# Tuning a minibinder against a mycobacterial cupin protein

The target was a cupin domain-containing protein from Mycobacteriaceae. Its binding site combined strands, loops and one face of a helix, offering exposed backbone, hydrophobic side chains and acidic groups.

Target sequence: MKDTIARTLHLATDDLPWVTTSPGFEMRVLHSRPEEGFTVSQIRAQPGVVHGWHRHSAPVFGYTTAGAWGHDENYEYRPGSYIFETPGVVHRFLNGPEVTEATFISYSDAEFINLETNEVTSRLTQAAMLDVYLCGCDDLGVPRPPVLT

Starting minibinder, 93 residues: SKIELLAAKNRVIFESNITNKKDMIKLLQDIVKYGKDEKLKKLAKALKKEVEASDDDAPIFRAIAKIARQLKKVSEEELRIVLKILEDIAESQ

The predicted pose of the binder on its target:
């Protein structure tokens, strides 16, 4: 255990770098504890961005702070929307006409799905998510931020 | 616009399940073969080696991220080349 003493952990997020992880889609990792099964991350998506079909085998919690997005073209998730993604649901991210920001707490890896075959084509593990973020910080030439671990 | 081209490429990447090793290698190969942007081609060549060498999927996601960042810096002509490559991969599924 990196920290076995019970205490409150704090991270100020306003100045943390955003890393492009796919076209028009940025991410930052706030807290990563894969051995305890969860990652807290934030996303920032440009207008019209789609993030492909995937599922999680355990709960995902989401909270939207800017823009409008959804799992369909109704873009129901707006600032103040809380969502709970039931384990196993297959869905995709669709952004509306504005920049969207949201926070997610994920208890499992993301499994990308080929809808035609119903097969998992790849897994984005929590360790890989953190690695992609930190590698992106390196590529930007910025110091690696103090992600809670 | 450039934003519209990038959004279309994002859709094709994920709808084609380019997040698998085979299709990622094909994308990277075709960027090297057909692309005109030397920085992007050099990057694709290096990423292809990294994806081929690994037993897990992490290099696939690093490749997506690095390509996406480089695509912000290329010409509209290069974006259209990459979009065509992605569409061809999607149609082969």
């Amino acid at each position: 255990m990196k920290d076995t003493i019970a205490r409150t952990l704090h991270l100020a997020t306003d100045d943390l770098p955003w890393v492009t992880t796919s076209p028009g889609f940025e991410m930052r990792v706030l807290h990563s504890r894969p051995e305890e099964g969860f990652t807290v991350s934030q996303i920032r998506a440009q207008p019209g961005v789609v993030h492909g079909w995937h599922r999680h085998s355990a709960p995902v919690f989401g909270y939207t702070t800017a823009g409008a997005w959804g799992h369909d073209e109704n873009y129901e998730y707006r600032p103040g929307s809380y969502i709970f993604e039931t384990p196993g649901v297959v869905h995709r991210f669709l952004n509306g006409p504005e920049v969207t920001e949201a926070t997610f707490i994920s208890y499992s890896d993301a499994e990308f799905i080929n809808l035609e075959t119903n097969e998992v084509t790849s897994r984005l593990t929590q360790a890989a998510m953190l690695d992609v973020y930190l590698c992106g910080c390196d590529d930007l030439g910025v110091p690696r931020p103090p992600v809670l671990t | 616009s450039k934003i519209e081209l990038l959004a279309a490429k994002n859709r094709v990447i994920f709808e084609s399940n380019i997040t698998n090793k085979k299709d990622m290698i094909k994308l990277l190969q075709d960027i090297v073969k057909y692309g005109k942007d030397e920085k992007l081609k050099k990057l694709a060549k290096a990423l292809k080696k990294e994806v081929e060498a690994s037993d897990d999927d992490a290099p696939i996601f690093r490749a997506i991220a690095k390509i996406a960042r480089q695509l912000k810096k290329v010409s509209e002509e290069e974006l259209r080349i990459v979009l065509k490559i992605l569409e061809d991969i999607a149609e082969s599924q």

All structures and binding outcomes here were computed predictions, and none was measured experimentally.

The starting binder relied mainly on helix 4. Its F61 lay against target F112, S122, R123 and L124, while its R62 and R69 formed salt bridges with target D131 and D139, respectively. Each round mutated the running best, which was initially this design.

## 1. Position 58

Mutating A to V at position 58 made the modelled interaction much weaker. Both residues rested against target A128 from helix 4, so the contacts alone did not explain the drop. Valine's branched side chain may have been too bulky here, or less comfortable in a helix. Alanine stayed.

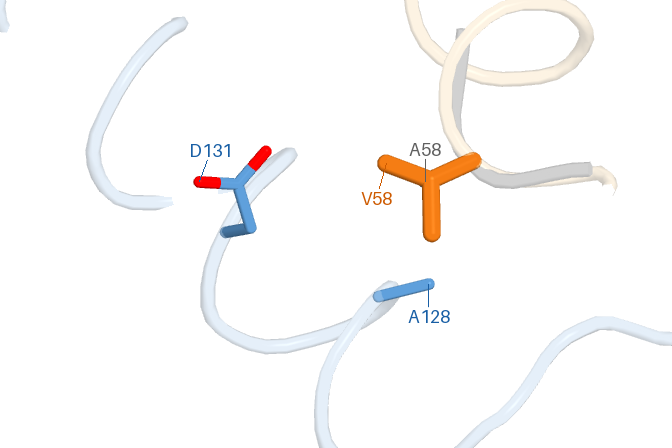
A to V at position 58 near target A128 and D131, with the old side chain gray, the new one orange and target residues blue. These views use one predicted model apiece and draw its polar contacts as dashes; only those that persist from model to model count as bonds in the text.

## 2. Positions 10, 65 and 72

This round combined N to T at position 10, A to R at position 65 and K to M at position 72, and it underperformed badly in silico. In the running best, N10 on helix 1 had no consistent partner, while on helix 4, A65 touched target T21 and K72 hydrogen-bonded to target T20. The variant could not be placed reliably and was dropped, with no single mutation identifiable as the cause from this round alone.

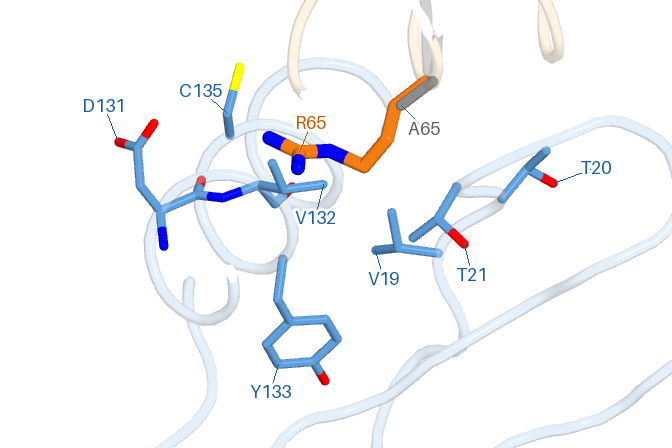
A to R at position 65, overlaid on the earlier pose near target T20, T21 and V132.

## 3. Position 57

With D to V at position 57, predicted binding was about the same. On helix 4, D57 had leaned on target S122 and hydrogen-bonded to the backbone of target R123. Valine only grazed target R123, T125 and A128, and some neighbouring packing disappeared. The aspartate's contacts apparently contributed little overall, and the running best was unchanged.

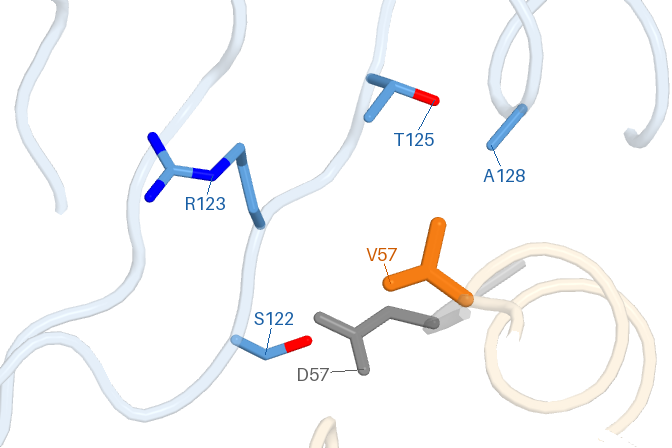
D to V at position 57 beside target S122, R123, T125 and A128.

## 4. Position 19

After T to Q at position 19, the design was predicted to bind far more weakly. This loop threonine had made hydrogen bonds to target S122, including one through backbone. Glutamine left no dependable bound arrangement, perhaps because its longer side chain did not fit so close to the target strand. It was discarded.

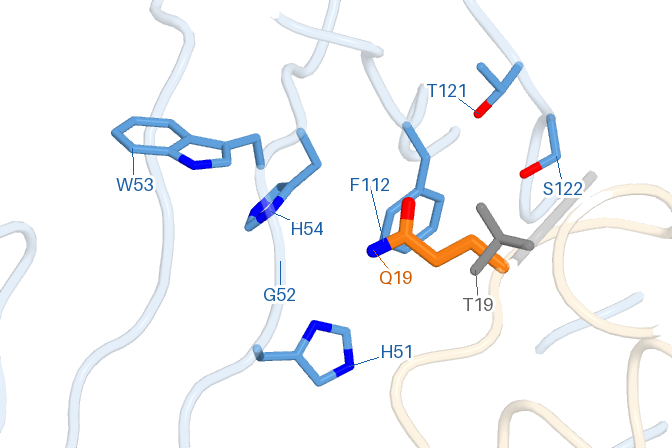
T to Q at position 19, overlaid on the earlier pose near target F112, T121 and S122.

## 5. Position 64

Changing I to L at position 64 greatly weakened the modelled interaction. I64 on helix 4 had sat against target S22, whereas the leucine variant had no convincing placement. These side chains are isomers with different branching, which suggested that shape mattered, either at the interface or within the binder. Isoleucine was retained.

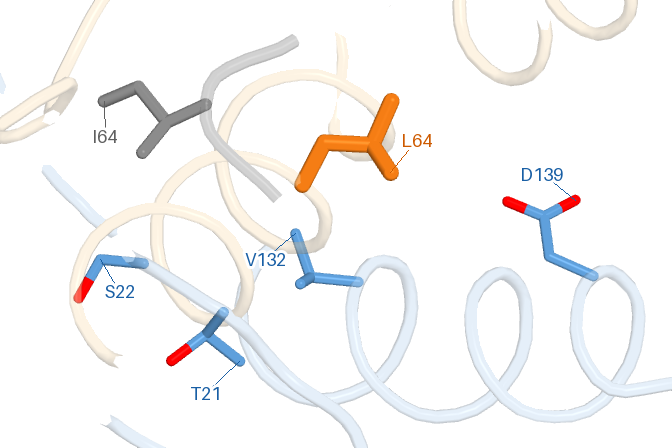
I to L at position 64, overlaid on the earlier pose near target T21 and S22.

## 6. Position 65

On its own, A to R at position 65 underperformed the running best by a wide margin in silico. Alanine's methyl group had fitted against target T21, and with arginine the binding geometry became uncertain. There was probably no room for a long, charged side chain. The mutation was rejected, and it could have sufficed to cause the loss in round 2.

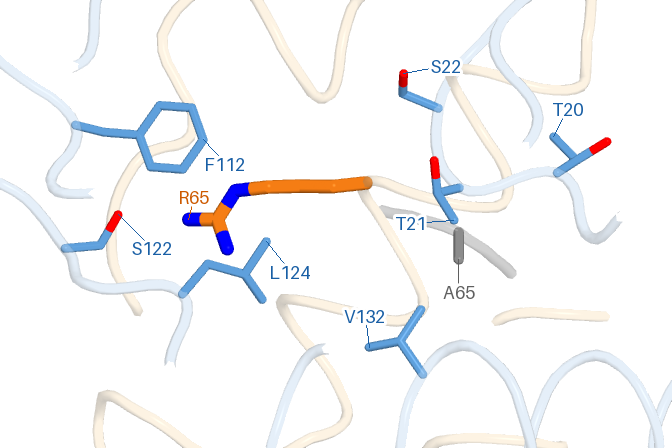
A to R at position 65, overlaid on the earlier pose near target T21, F112, L124 and V132.

## 7. Position 58

Predicted binding became much weaker with A to L at position 58. Alanine had touched target A128, but the leucine variant could not be positioned with confidence and was set aside. Since leucine suits helices well, crowding seemed the better common explanation for this result and the valine result.

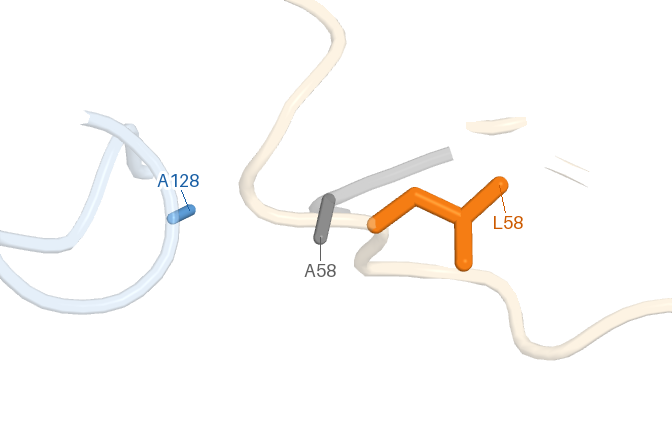
A to L at position 58, overlaid on the earlier pose beside target A128.

## 8. Position 19

After T to V at position 19, the design was predicted to bind far more tightly and became the running best. Valine kept the backbone hydrogen bond to target S122 and gave up threonine's other one. On helix 1, binder N10 gained a hydrogen bond to the backbone of target P23 and packing against target V49 and V50.

Unlike glutamine, valine preserves threonine's compact, branched shape, replacing a hydroxyl with a methyl. That may have settled the loop in a way that helped helix 1 engage.

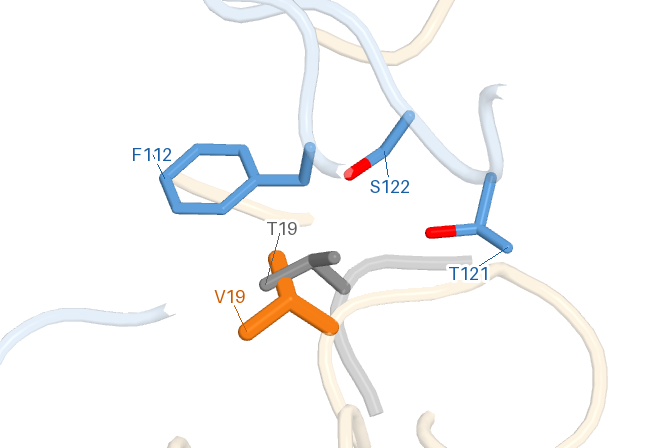
T to V at position 19 beside target F112, T121 and S122.

## 9. Position 65

The mutation A to N at position 65 left the modelled interaction much weaker. In the running best, A65 both touched target T21 and shared a backbone-to-backbone hydrogen bond with it. Asparagine, like arginine, gave no trustworthy complex, suggesting that even a medium-sized polar group obstructed this close approach. Alanine remained.

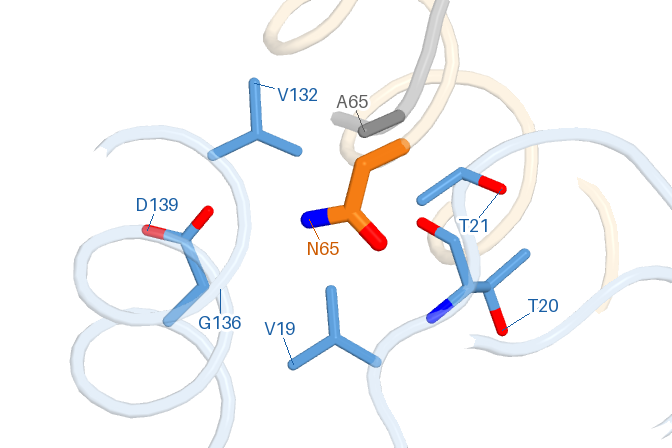
A to N at position 65 near target V19, T20, T21 and V132.

## 10. Position 61

The variant with F to W at position 61 outperformed the running best in silico and replaced it. Tryptophan kept phenylalanine's packing with target F112 and L124, lost that with S122 and R123, and reached target H51. It also hydrogen-bonded to the backbone of target R123. Its larger ring and NH donor plausibly suited this partly hydrophobic, partly polar patch.

Elsewhere, binder N17 gained a hydrogen bond to the backbone of target I113. Binder N10 and I64 lost their packing with target V50 and S22, respectively, and binder A65 lost its backbone hydrogen bond.

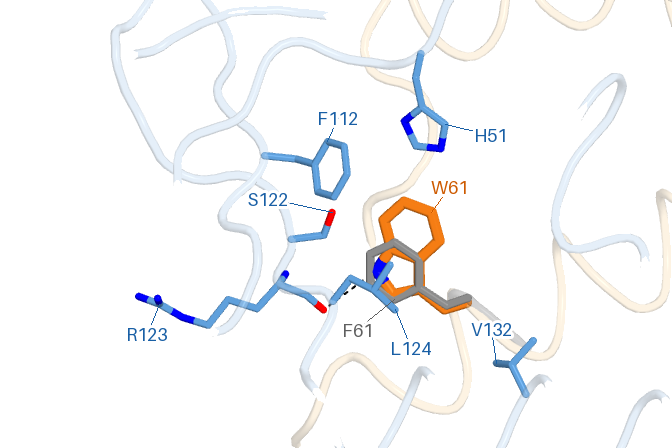
F to W at position 61 among target H51, F112, R123 and L124.

## 11. Positions 6, 15 and 69

Together, L to F at position 6, E to R at position 15 and R to L at position 69 sharply weakened predicted binding. On helix 1, L6 had touched target P23 and G24, and E15 had paired with target R92. On helix 4, R69 had linked the backbone of target T20 with target D139.

The variant had no reliable placement and was dropped. Removing both salt bridges and putting a positive charge near target R92 was a plausible cause, though the mutations were not tested separately.

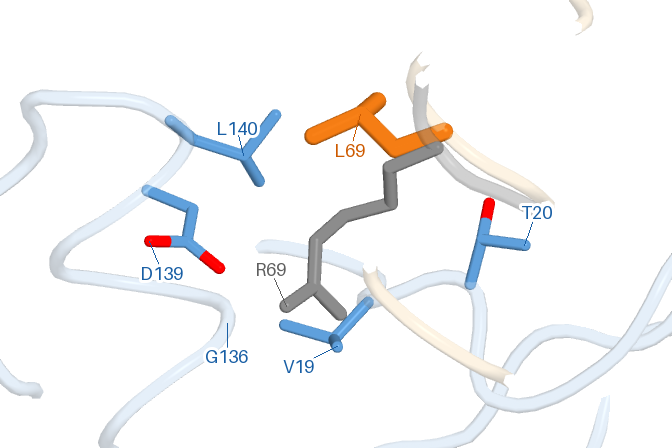
R to L at position 69 near target T20, G136 and D139.

## 12. Positions 14, 62 and 66

A design carrying F to L at position 14, R to L at position 62 and K to R at position 66 heavily underperformed in silico and was not kept. F14 on helix 1 had spanned target S22, V50, H51 and G52, whereas leucine merely brushed V50. On helix 4, L62 traded the salt bridge to target D131 for packing with target V132 and C135, and R66 preserved lysine's bridge to target D139. Losing the broad aromatic contact may have hurt, but its share could not be isolated.

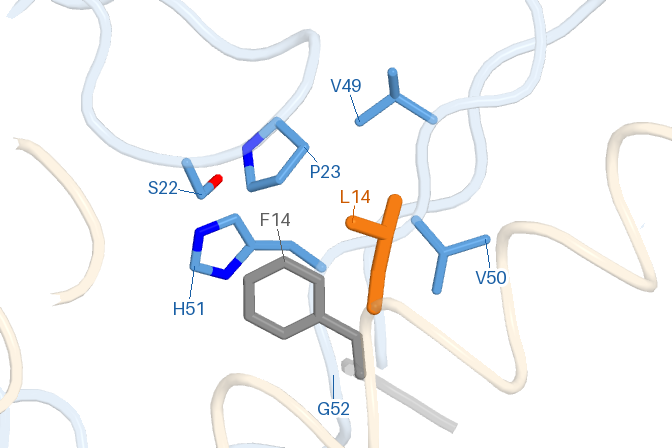
F to L at position 14 beside target S22, V50, H51 and G52.

## 13. Positions 9, 10 and 72

With K to I at position 9, N to S at position 10 and K to E at position 72, the modelled interaction got stronger, and all three were carried forward. On helix 1, I9 met target P23, where lysine had made no lasting contact. The smaller S10 kept a hydrogen bond to the backbone of target V50 but shed asparagine's contacts with target P23 and V49. Binder E72 touched and hydrogen-bonded to target T20, as lysine had.

Binder I3 and A7 also settled against the target loop from P47 to V49, although binder R11 and N20 lost contacts with target G48 and T121, respectively. Closer hydrophobic seating of helix 1 could explain the gain, which belonged to the set as a whole.

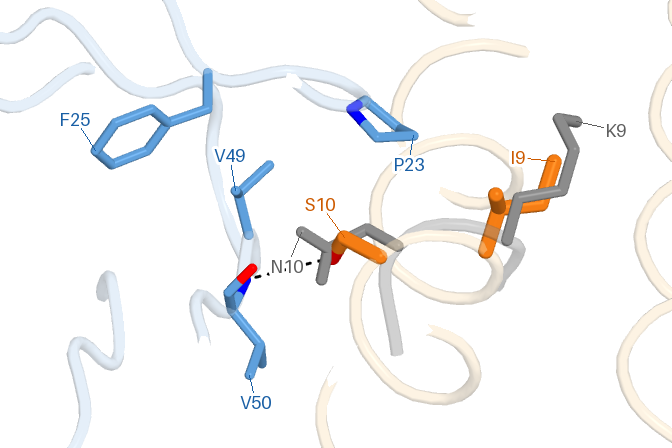
N to S at position 10 and K to I at position 9 near target P23, V49 and V50.

## 14. Position 62

Swapping R to Q at position 62 left the modelled interaction essentially level. Glutamine replaced the salt bridge to target D131 with hydrogen bonds to its side chain and backbone, and lay against target V132 and C135. Binder R69 lost its packing with target D139. A neutral polar partner for D131 seemed sufficient, but the running best kept arginine.

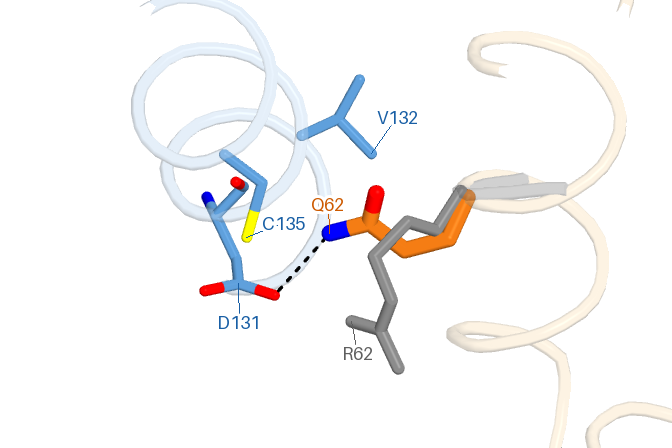
R to Q at position 62 beside target D131, V132 and C135.

## 15. Positions 9, 17 and 57

Combining I to L at position 9, N to D at position 17 and D to E at position 57 roughly matched the running best in silico and did not displace it. Binder L9 still covered target P23. In the loop, D17 lost asparagine's contacts with target I113 and N114 but added a hydrogen bond to target T121. Binder E57 rested on target R123 without aspartate's hydrogen bond to its backbone. These positions looked tolerant, though opposing effects might have cancelled.

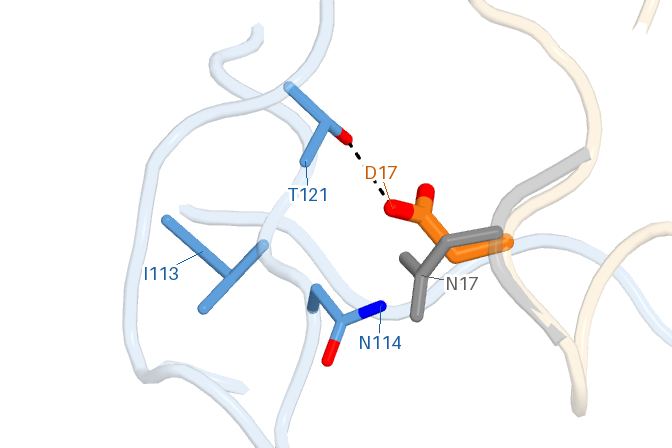
N to D at position 17 beside target I113, N114 and T121.

## What the predictions favored

The overall best came from round 13 and was predicted to bind far more tightly than the start. Its new residues were I9, S10, V19, W61 and E72.

Final sequence: SKIELLAAISRVIFESNIVNKKDMIKLLQDIVKYGKDEKLKKLAKALKKEVEASDDDAPIWRAIAKIARQLEKVSEEELRIVLKILEDIAESQ

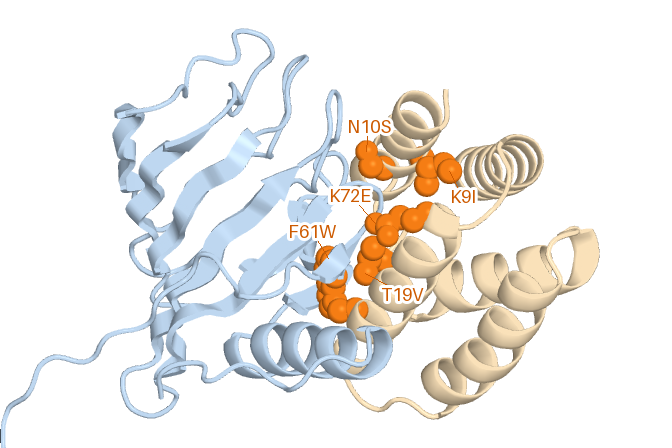
The final complex, with the target pale blue, the binder pale orange and side chains that differ from the start as orange spheres.

On binder helix 4, the predictions favored tryptophan at 61 against target H51, F112 and L124, with small alanines at 58 and 65 and isoleucine over leucine at 64. Position 62 accepted arginine or glutamine, and 57 was permissive. In the loop, compact, nonpolar valine at 19 did best beside target S122.

Support for the remaining positions came from combined mutations and was less certain. It pointed to an aromatic residue at 14, an aliphatic one at 9 facing target P23 and a small polar one at 10, with binder E15 and R69 complementing target R92 and D139. The predictions argued against enlarging 58 or 65, putting a long polar side chain at 19 and, more tentatively, shrinking 14 or breaking those charge pairs.